# Swapping side chains on a nanobody against a YlbF family regulator

The starting design is a nanobody modelled against a largely helical site on a YlbF family regulator. Every structure and binding effect described here is a computational prediction, not a measurement.

Target sequence: MIVTEHLFAIEDQTECLISALLESDAVQNYKETKKAMYASAEVAQLQKAFLEAKSAFERVEAYGIHAPDFREKQRALRKAKRALDLNEIVANYRFAETNVQTLLDTIGLKIAQLISEDIKVDAGNPFFERGKKHSGCGGSCHAS

Starting nanobody: EVQLVESGGGLVQAGGSLRLSCVASGITISDHILAWYRQPPGNERDWVATIIDGFTLYADSVKGRFTVSRDNAKNTLYLQMNSLEPEDTATYYCWDFETIIWGQGTLVTVSS

Predicted complex (target, then binder):
């Protein structure tokens, strides 16, 4: 693939967009809820209980319903997972994570679309403004 | 031919409000990632606000005072600016991610 000035411009636009996203409410809320989750002793205990129940179930899983304790271990795992997932701090983190993931997925699709359209543009590429003519954000959008 | 044309700038007293418009022609911007940037006199261009589908994102310096919105029927991006401060004085630019196009800007001057 031949790199063009238009592809450099796409790269600069993407850096501006990602810089704005990283400074946004969505990412700040994600960072704050993640920090709160890691600082919570309650969440740490729920996670420990979940991992212990998961390990206990995995030891019997291969034998299926015929293993002694299979249903007991399965029920304990589900209960521990529910207790973790219903915790308010964990729920806030997961909601914030989903919002950021949705933003990233949307941006990724648009970037892929833009790159695909540029590849279809021939050697007679359109004259386009560059540098101070607002063609990029490398120096003018604080993405530097 | 694709163009973004900003309007609505002018002189306003501190504490006042303005609404900027960015009219797009030659494209339909309904599904585009769109933003406002501003360039204060003698300074680099700063990010102000972005709209992505149903999300609106703001720089800390304008959050709670500025609102970005889009009217698909008019093919227009808006920036509602409230509680303006002298530090908001800048040329405001409309930006379309997908077309790699900027508008020519509209000057906002906030006096004390």
């Amino acid at each position: 693939m031949i790199v063009t000035e238009h592809l450099f411009a796409i790269e600069d636009q993407t850096e501006c967009l990602i810089s704005a996203l990283l400074e946004s409410d969505a990412v700040q809320n994600y960072k704050e809820t993640k920090k709160a989750m890691y600082a919570s002793a309650e969440v740490a205990q729920l996670q420990k209980a979940f991992l212990e129940a998961k390990s206990a179930f995995e030891r019997v899983e291969a034998y299926g319903i015929h293993a002694p304790d299979f249903r007991e271990k399965q029920r304990a795992l589900r209960k521990a997972k529910r207790a973790l997932d219903l915790n308010e701090i964990v729920a806030n983190y997961r909601f914030a994570e989903t919002n950021v993931q949705t933003l990233l997925d949307t941006i990724g699709l648009k970037i892929a679309q833009l790159i695909s359209e540029d590849i279809k543009v021939d050697a007679g590429n359109p004259f386009f403004e560059r540098g101070k003519k607002h063609s990029g954000c490398g120096g003018s959008c604080h993405a530097s | 031919e694709v163009q973004l044309v900003e309007s609505g700038g002018g002189l306003v007293q501190a504490g006042g409000s303005l609404r900027l418009s960015c009219v797009a022609s030659g494209i339909t911007i309904s599904d585009h990632i769109l933003a406002w940037y501003r360039q204060p006199p003698g300074n680099e261009r700063d990010w102000v606000a972005t709209i992505i589908d149903g999300f609106t994102l703001y720089a800390d310096s304008v959050k709670g005072r500025f609102t970005v919105s889009r009217d698909n029927a008019k093919n227009t991006l808006y920036l509602q600016m409230n509680s303006l401060e002298p530090e908001d004085t800048a040329t405001y630019y409309c930006w379309d991610f997908e077309t790699i196009i900027w508008g020519q800007g509209t000057l906002v001057t906030v006096s004390s």

Numbering runs sequentially along each chain, without an antibody scheme.

The nanobody's CDR2 lies against the target's helical stretch from N99 to I107, while CDR3 reaches from target H6 to L17 and across to K110, I111 and L114. CDR1 meets target L17 and K110. The framework joins in, with binder W47 against target A20 and binder K63 forming a salt bridge to target D25.

Each mutant is built from, and compared with, the template, meaning the best design so far. Swaps always refer to the nanobody.

## I52S and F55L

In CDR2, I52 rests against target L103, T106 and I107, and F55 against target N99, T102 and L103. Swapping both is predicted to impair binding severely.

No reliable pose emerges. Both replacements are smaller and serine is polar, so the loop probably covers the patch around target L103 less well. The template stays.

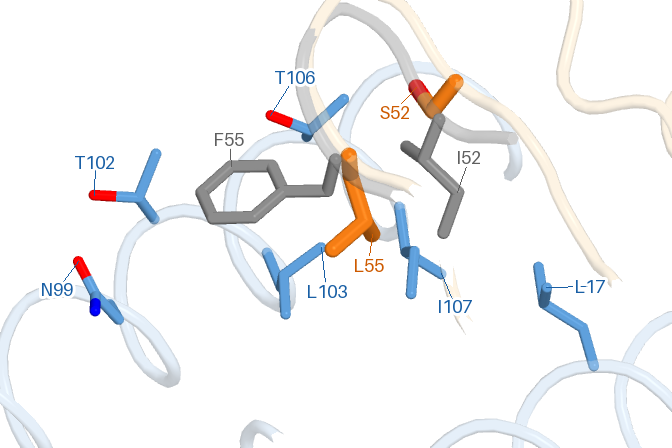
I52S and F55L overlaid on the template's pose near target L103, T106 and N99, with old side chains gray, new ones orange and target residues blue. Throughout, dashed lines are the polar contacts of just the one model drawn; some don't hold up in repeat predictions, and the text doesn't count them.

## I33F and W95M

I33 in CDR1 touches target L17 and K110, while W95 in CDR3 lies against target Q13 and hydrogen-bonds to it. This mutant underperforms badly in silico and is dropped.

Its placement is uncertain. Phenylalanine may crowd the isoleucine's space, and methionine lacks tryptophan's hydrogen-bond donor, but the two effects cannot be separated.

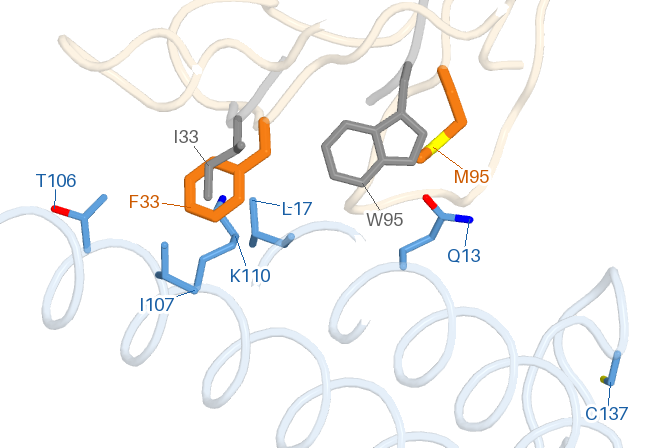
I33F and W95M with target Q13, L17 and K110.

## D31K and I100Q

The backbone of D31 hydrogen-bonds to target K110, and I100 contacts target H6, A9, I10 and Q13. By the score, the double mutant is far inferior.

The model finds no convincing arrangement. Lysine could repel target K110, and glutamine brings a polar group to a partly hydrophobic patch. Neither swap is kept.

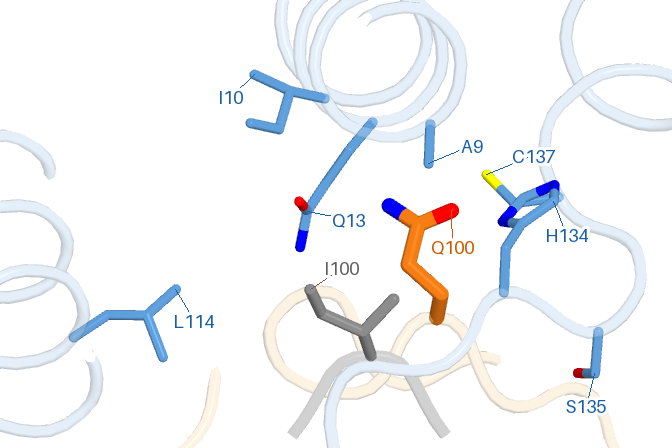
I100Q beside target A9, I10 and Q13.

## F55D

Here only F55 changes, the ring lying on target N99, T102 and L103. The swap is predicted to destabilize the complex greatly, so phenylalanine remains.

With no dependable pose, the reason must be inferred: a short, charged side chain is probably a poor cover for the target's leucine.

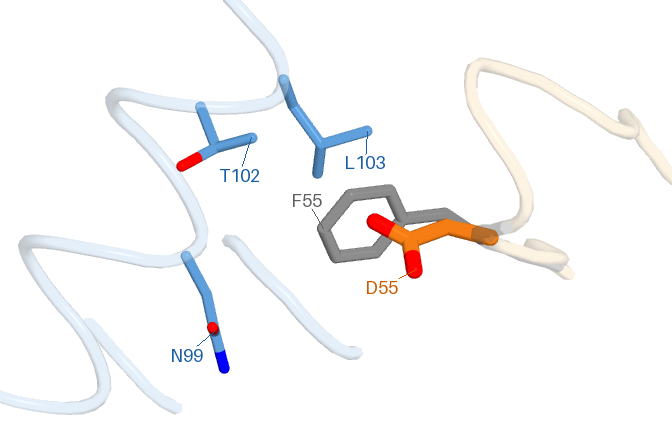
F55D superimposed on the template's pose, with target N99, T102 and L103.

## Y58H and F97H

Y58 only grazes target E23 and D25, whereas F97 sits among target Q13, L17, I111 and L114. The pair is predicted to be very harmful and is discarded.

The nanobody has no well-defined position. A smaller, more polar ring among the target's aliphatic residues makes F97H the likelier culprit, although Y58H may contribute.

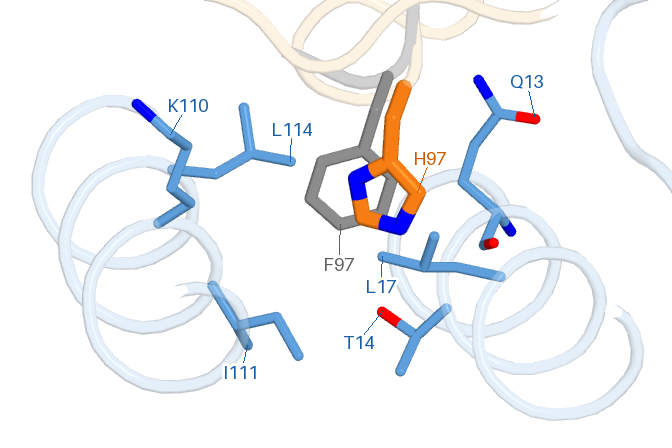
F97H placed on the template's pose near target L17, I111 and L114.

## F97W

The same phenylalanine, bordered by target Q13, L17, I111 and L114, now becomes tryptophan. The mutant underperforms in silico, leaving the template unchanged.

Again the pose is unreliable. Tryptophan keeps the aromatic character, so its fused rings may simply be too wide for the space between these helices.

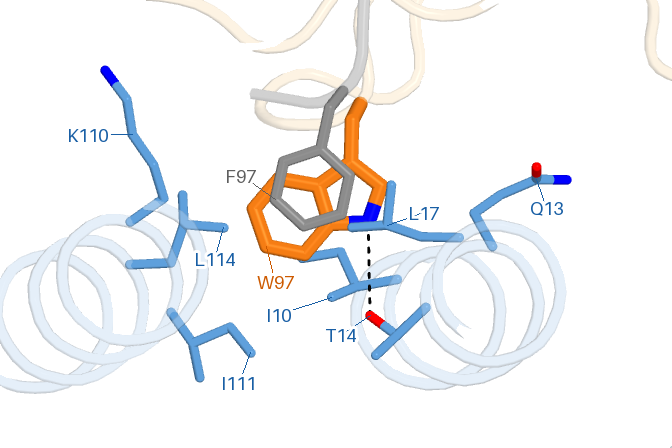
F97W among target Q13, L17, I111 and L114.

## T50F

T50 in CDR2 makes only glancing contact with target L17 and A20. Phenylalanine here is predicted to improve binding, and this mutant becomes the template.

The ring settles against target C16, L17 and A20, plausibly covering hydrophobic surface that threonine could hardly reach. The pose also shifts: binder I33 gains target I107 and binder W47 gains target C141, while binder L57 leaves target S24.

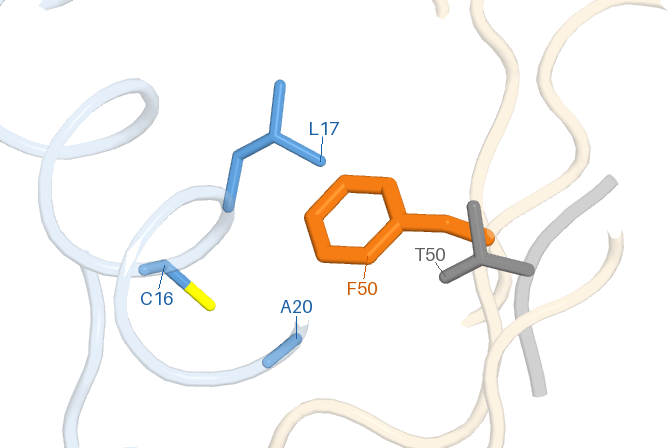
T50F facing target C16, L17 and A20.

## F50K and I52Y

F50 now covers target C16, L17 and A20, and I52 lies on target L103, T106 and I107. Replacing both gives a mutant far inferior by the score.

No trustworthy pose is found. Lysine would put a charge against nonpolar surface, and tyrosine may be too bulky for position 52. The T50F template stands.

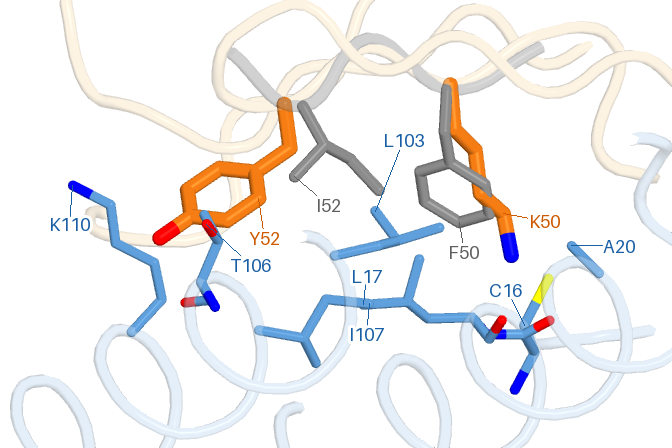
F50K and I52Y overlaid on the template's pose near target L17, A20, L103 and I107.

## D53L and F97Y

D53 just brushes target T106, and in this template F97 contacts target Q13, I111 and L114. Together the swaps are predicted to stabilize the complex, and both are carried forward.

L53 rests on target T106. Y97 touches target I10, T14, L17, K110, I111 and L114 and hydrogen-bonds to T14, while binder I33 picks up target L17. Tyrosine seems to preserve the ring's fit while adding a polar partner, and leucine may suit the threonine's methyl group. Neither can be credited alone.

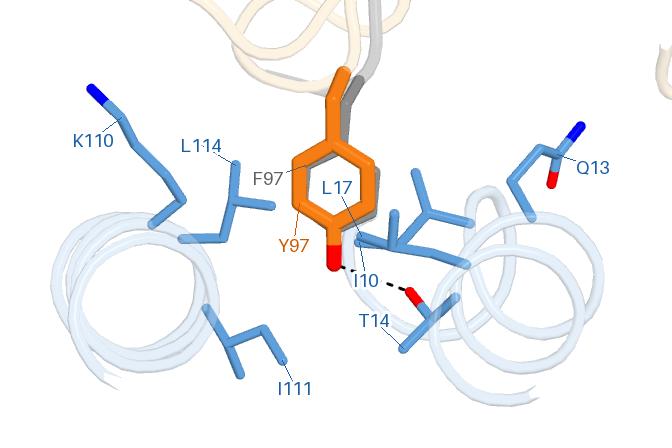
F97Y surrounded by target I10, T14, L17, I111 and L114.

## F50Y and L57Y

F50 lies over target C16, L17 and A20, and L57 also touches A20. With tyrosine at both positions, binding is predicted to be sharply impaired, so the template holds.

The model cannot place this mutant reliably. A hydroxyl at position 50 might be buried without a partner, or the larger residue at 57 might crowd the helix.

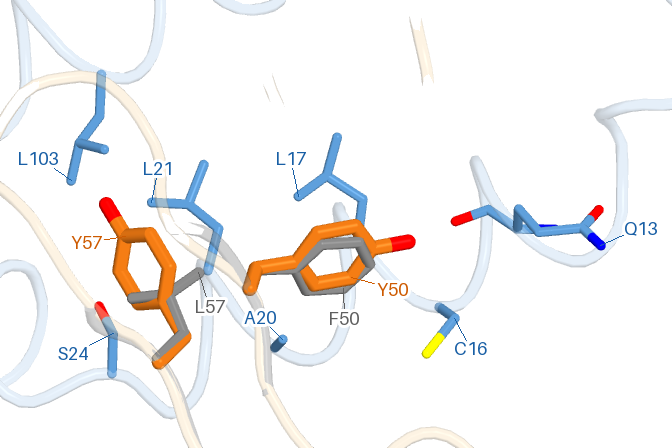
F50Y and L57Y superimposed on the template's pose by target C16, L17, A20 and S24.

## W95Q

In the current template, W95 leans on target I10 and Q13. Glutamine is predicted to be harmless but no real help, and is not adopted.

Q95 hydrogen-bonds to target Q13, as does the backbone of binder Y97. Binder Y37 gains target C16, and binder I100 gains target A9. Meanwhile, binder D31 loses its salt bridge to target K110, and binder I33 leaves target L17 and I107. These gains and losses appear to cancel.

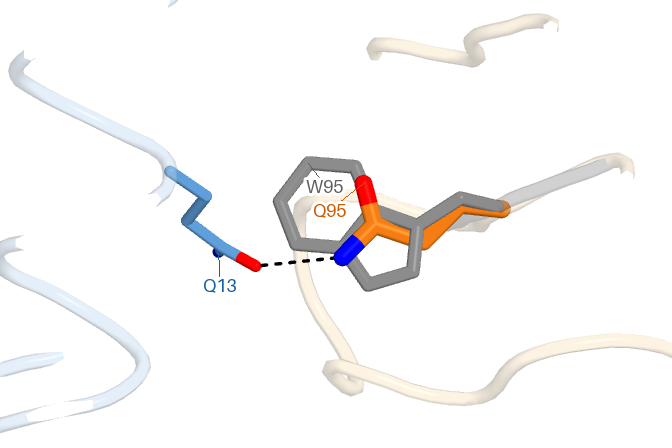
W95Q next to target Q13, with the old binder laid onto the new pose.

## Y97F and I100L

Y97 sits between the target's helices with its hydrogen bond to T14, and I100 touches target H6 and I10. This mutant performs about as well as the template in silico and does not replace it.

F97 loses target I10 and T14, gains Q13 and keeps L17, K110, I111 and L114. L100 retains only target H6. The ring's packing therefore seems more important than the hydrogen bond, though the second swap blurs the comparison.

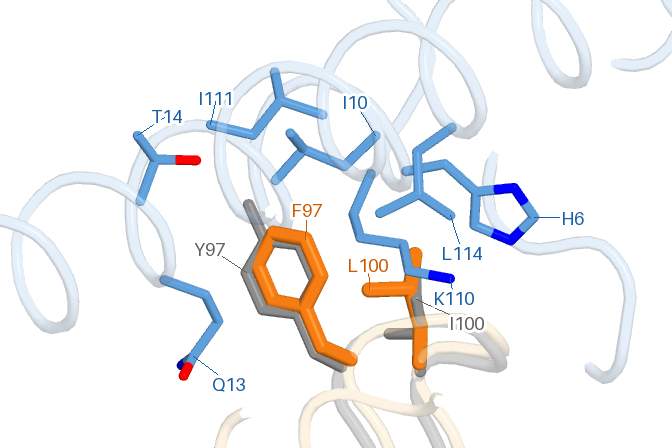
Y97F and I100L with target H6, I10, T14 and L114.

## G54Q and E98D

G54 has no lasting contact with the target, while E98 lies against target K110 and forms a salt bridge with it. The mutant outperforms the template in silico and takes its place.

The pose shifts, yet Q54 makes no consistent contact either, and D98 keeps the same interactions with target K110. The contacts do not explain the gain or show which swap supplies it.

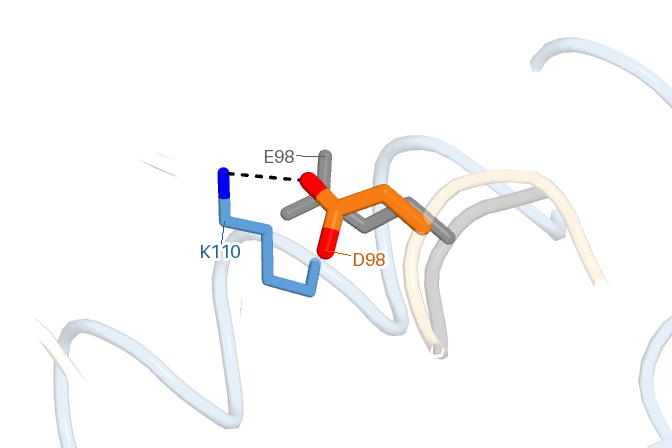
E98D beside target K110, with the old binder laid onto the new pose.

## L53V and Y97K

L53 rests on target T106, and Y97 fills the space lined by target I10, T14, L17, K110, I111 and L114. These swaps are predicted to destabilize the complex heavily and are not kept.

No credible pose results. Lysine probably fares poorly among hydrophobic residues and near target K110, though the shorter valine could also matter.

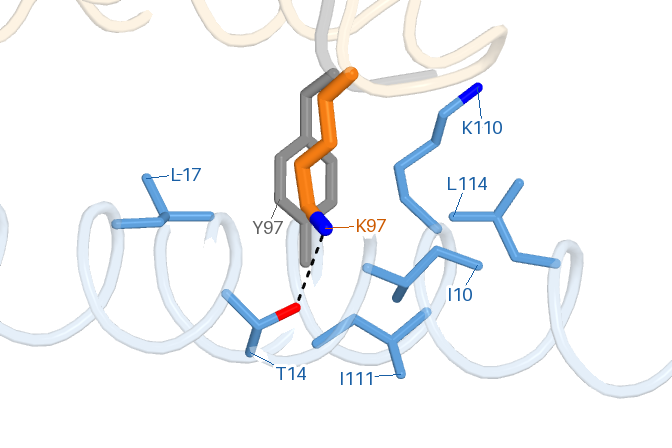
Y97K amid target L17, K110, I111 and L114.

## L53Y

This time L53, with its contact to target T106, changes alone. The mutant is far inferior by the score, so leucine stays.

Y53 still touches target T106. Elsewhere, binder Y37 gains a hydrogen bond to target Q13 and binder Y97 gains contact with that residue, but binder I33 loses target L17 and I107, and binder I100 loses target L114. The larger ring may nudge the nanobody off these hydrophobic contacts.

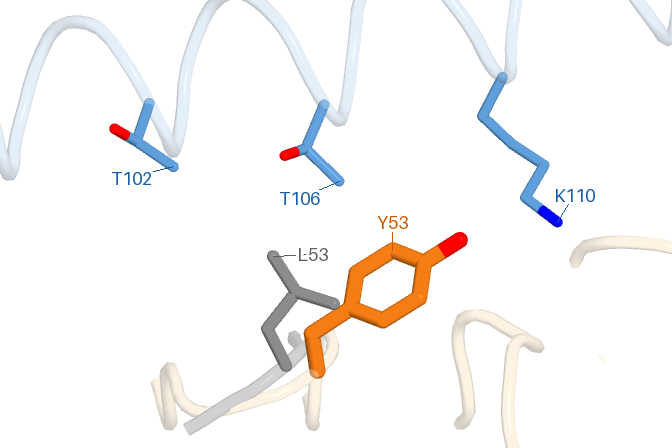
L53Y near target T102, T106 and K110.

## The resulting design and what the target wants

The best design carries T50F, D53L, G54Q, F97Y and E98D. It far outperforms the starting nanobody in silico, although confidence in its predicted interface is only moderate.

Final nanobody: EVQLVESGGGLVQAGGSLRLSCVASGITISDHILAWYRQPPGNERDWVAFIILQFTLYADSVKGRFTVSRDNAKNTLYLQMNSLEPEDTATYYCWDYDTIIWGQGTLVTVSS

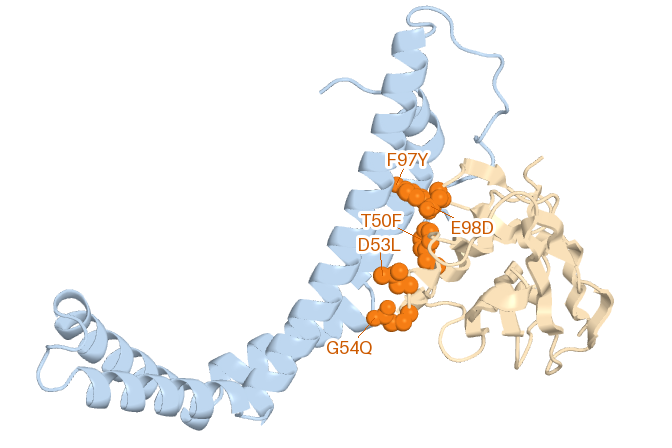
The whole final complex, with the target pale blue, the binder pale orange and side chains that differ from the start shown as orange spheres.

The predictions favor hydrophobic side chains of well-matched size. Binder position 50 suits phenylalanine over target C16, L17 and A20. Position 97 suits tyrosine or phenylalanine against target L17, I111 and L114. Binder I52, L53 and F55 cover the helix around target L103 and T106, with I33 and I100 adding aliphatic packing elsewhere.

Among the polar contacts, the favored design places binder D31 and D98 against target K110, and binder K63 against target D25. Position 95, facing target Q13, accepts tryptophan or glutamine.

The clearest things to avoid, each tested alone, are aspartate at binder position 55, tyrosine at 53 and tryptophan at 97. Paired swaps suggest, less firmly, keeping lysine away from positions 31, 50 and 97, and avoiding larger rings at 33, 52 and 57.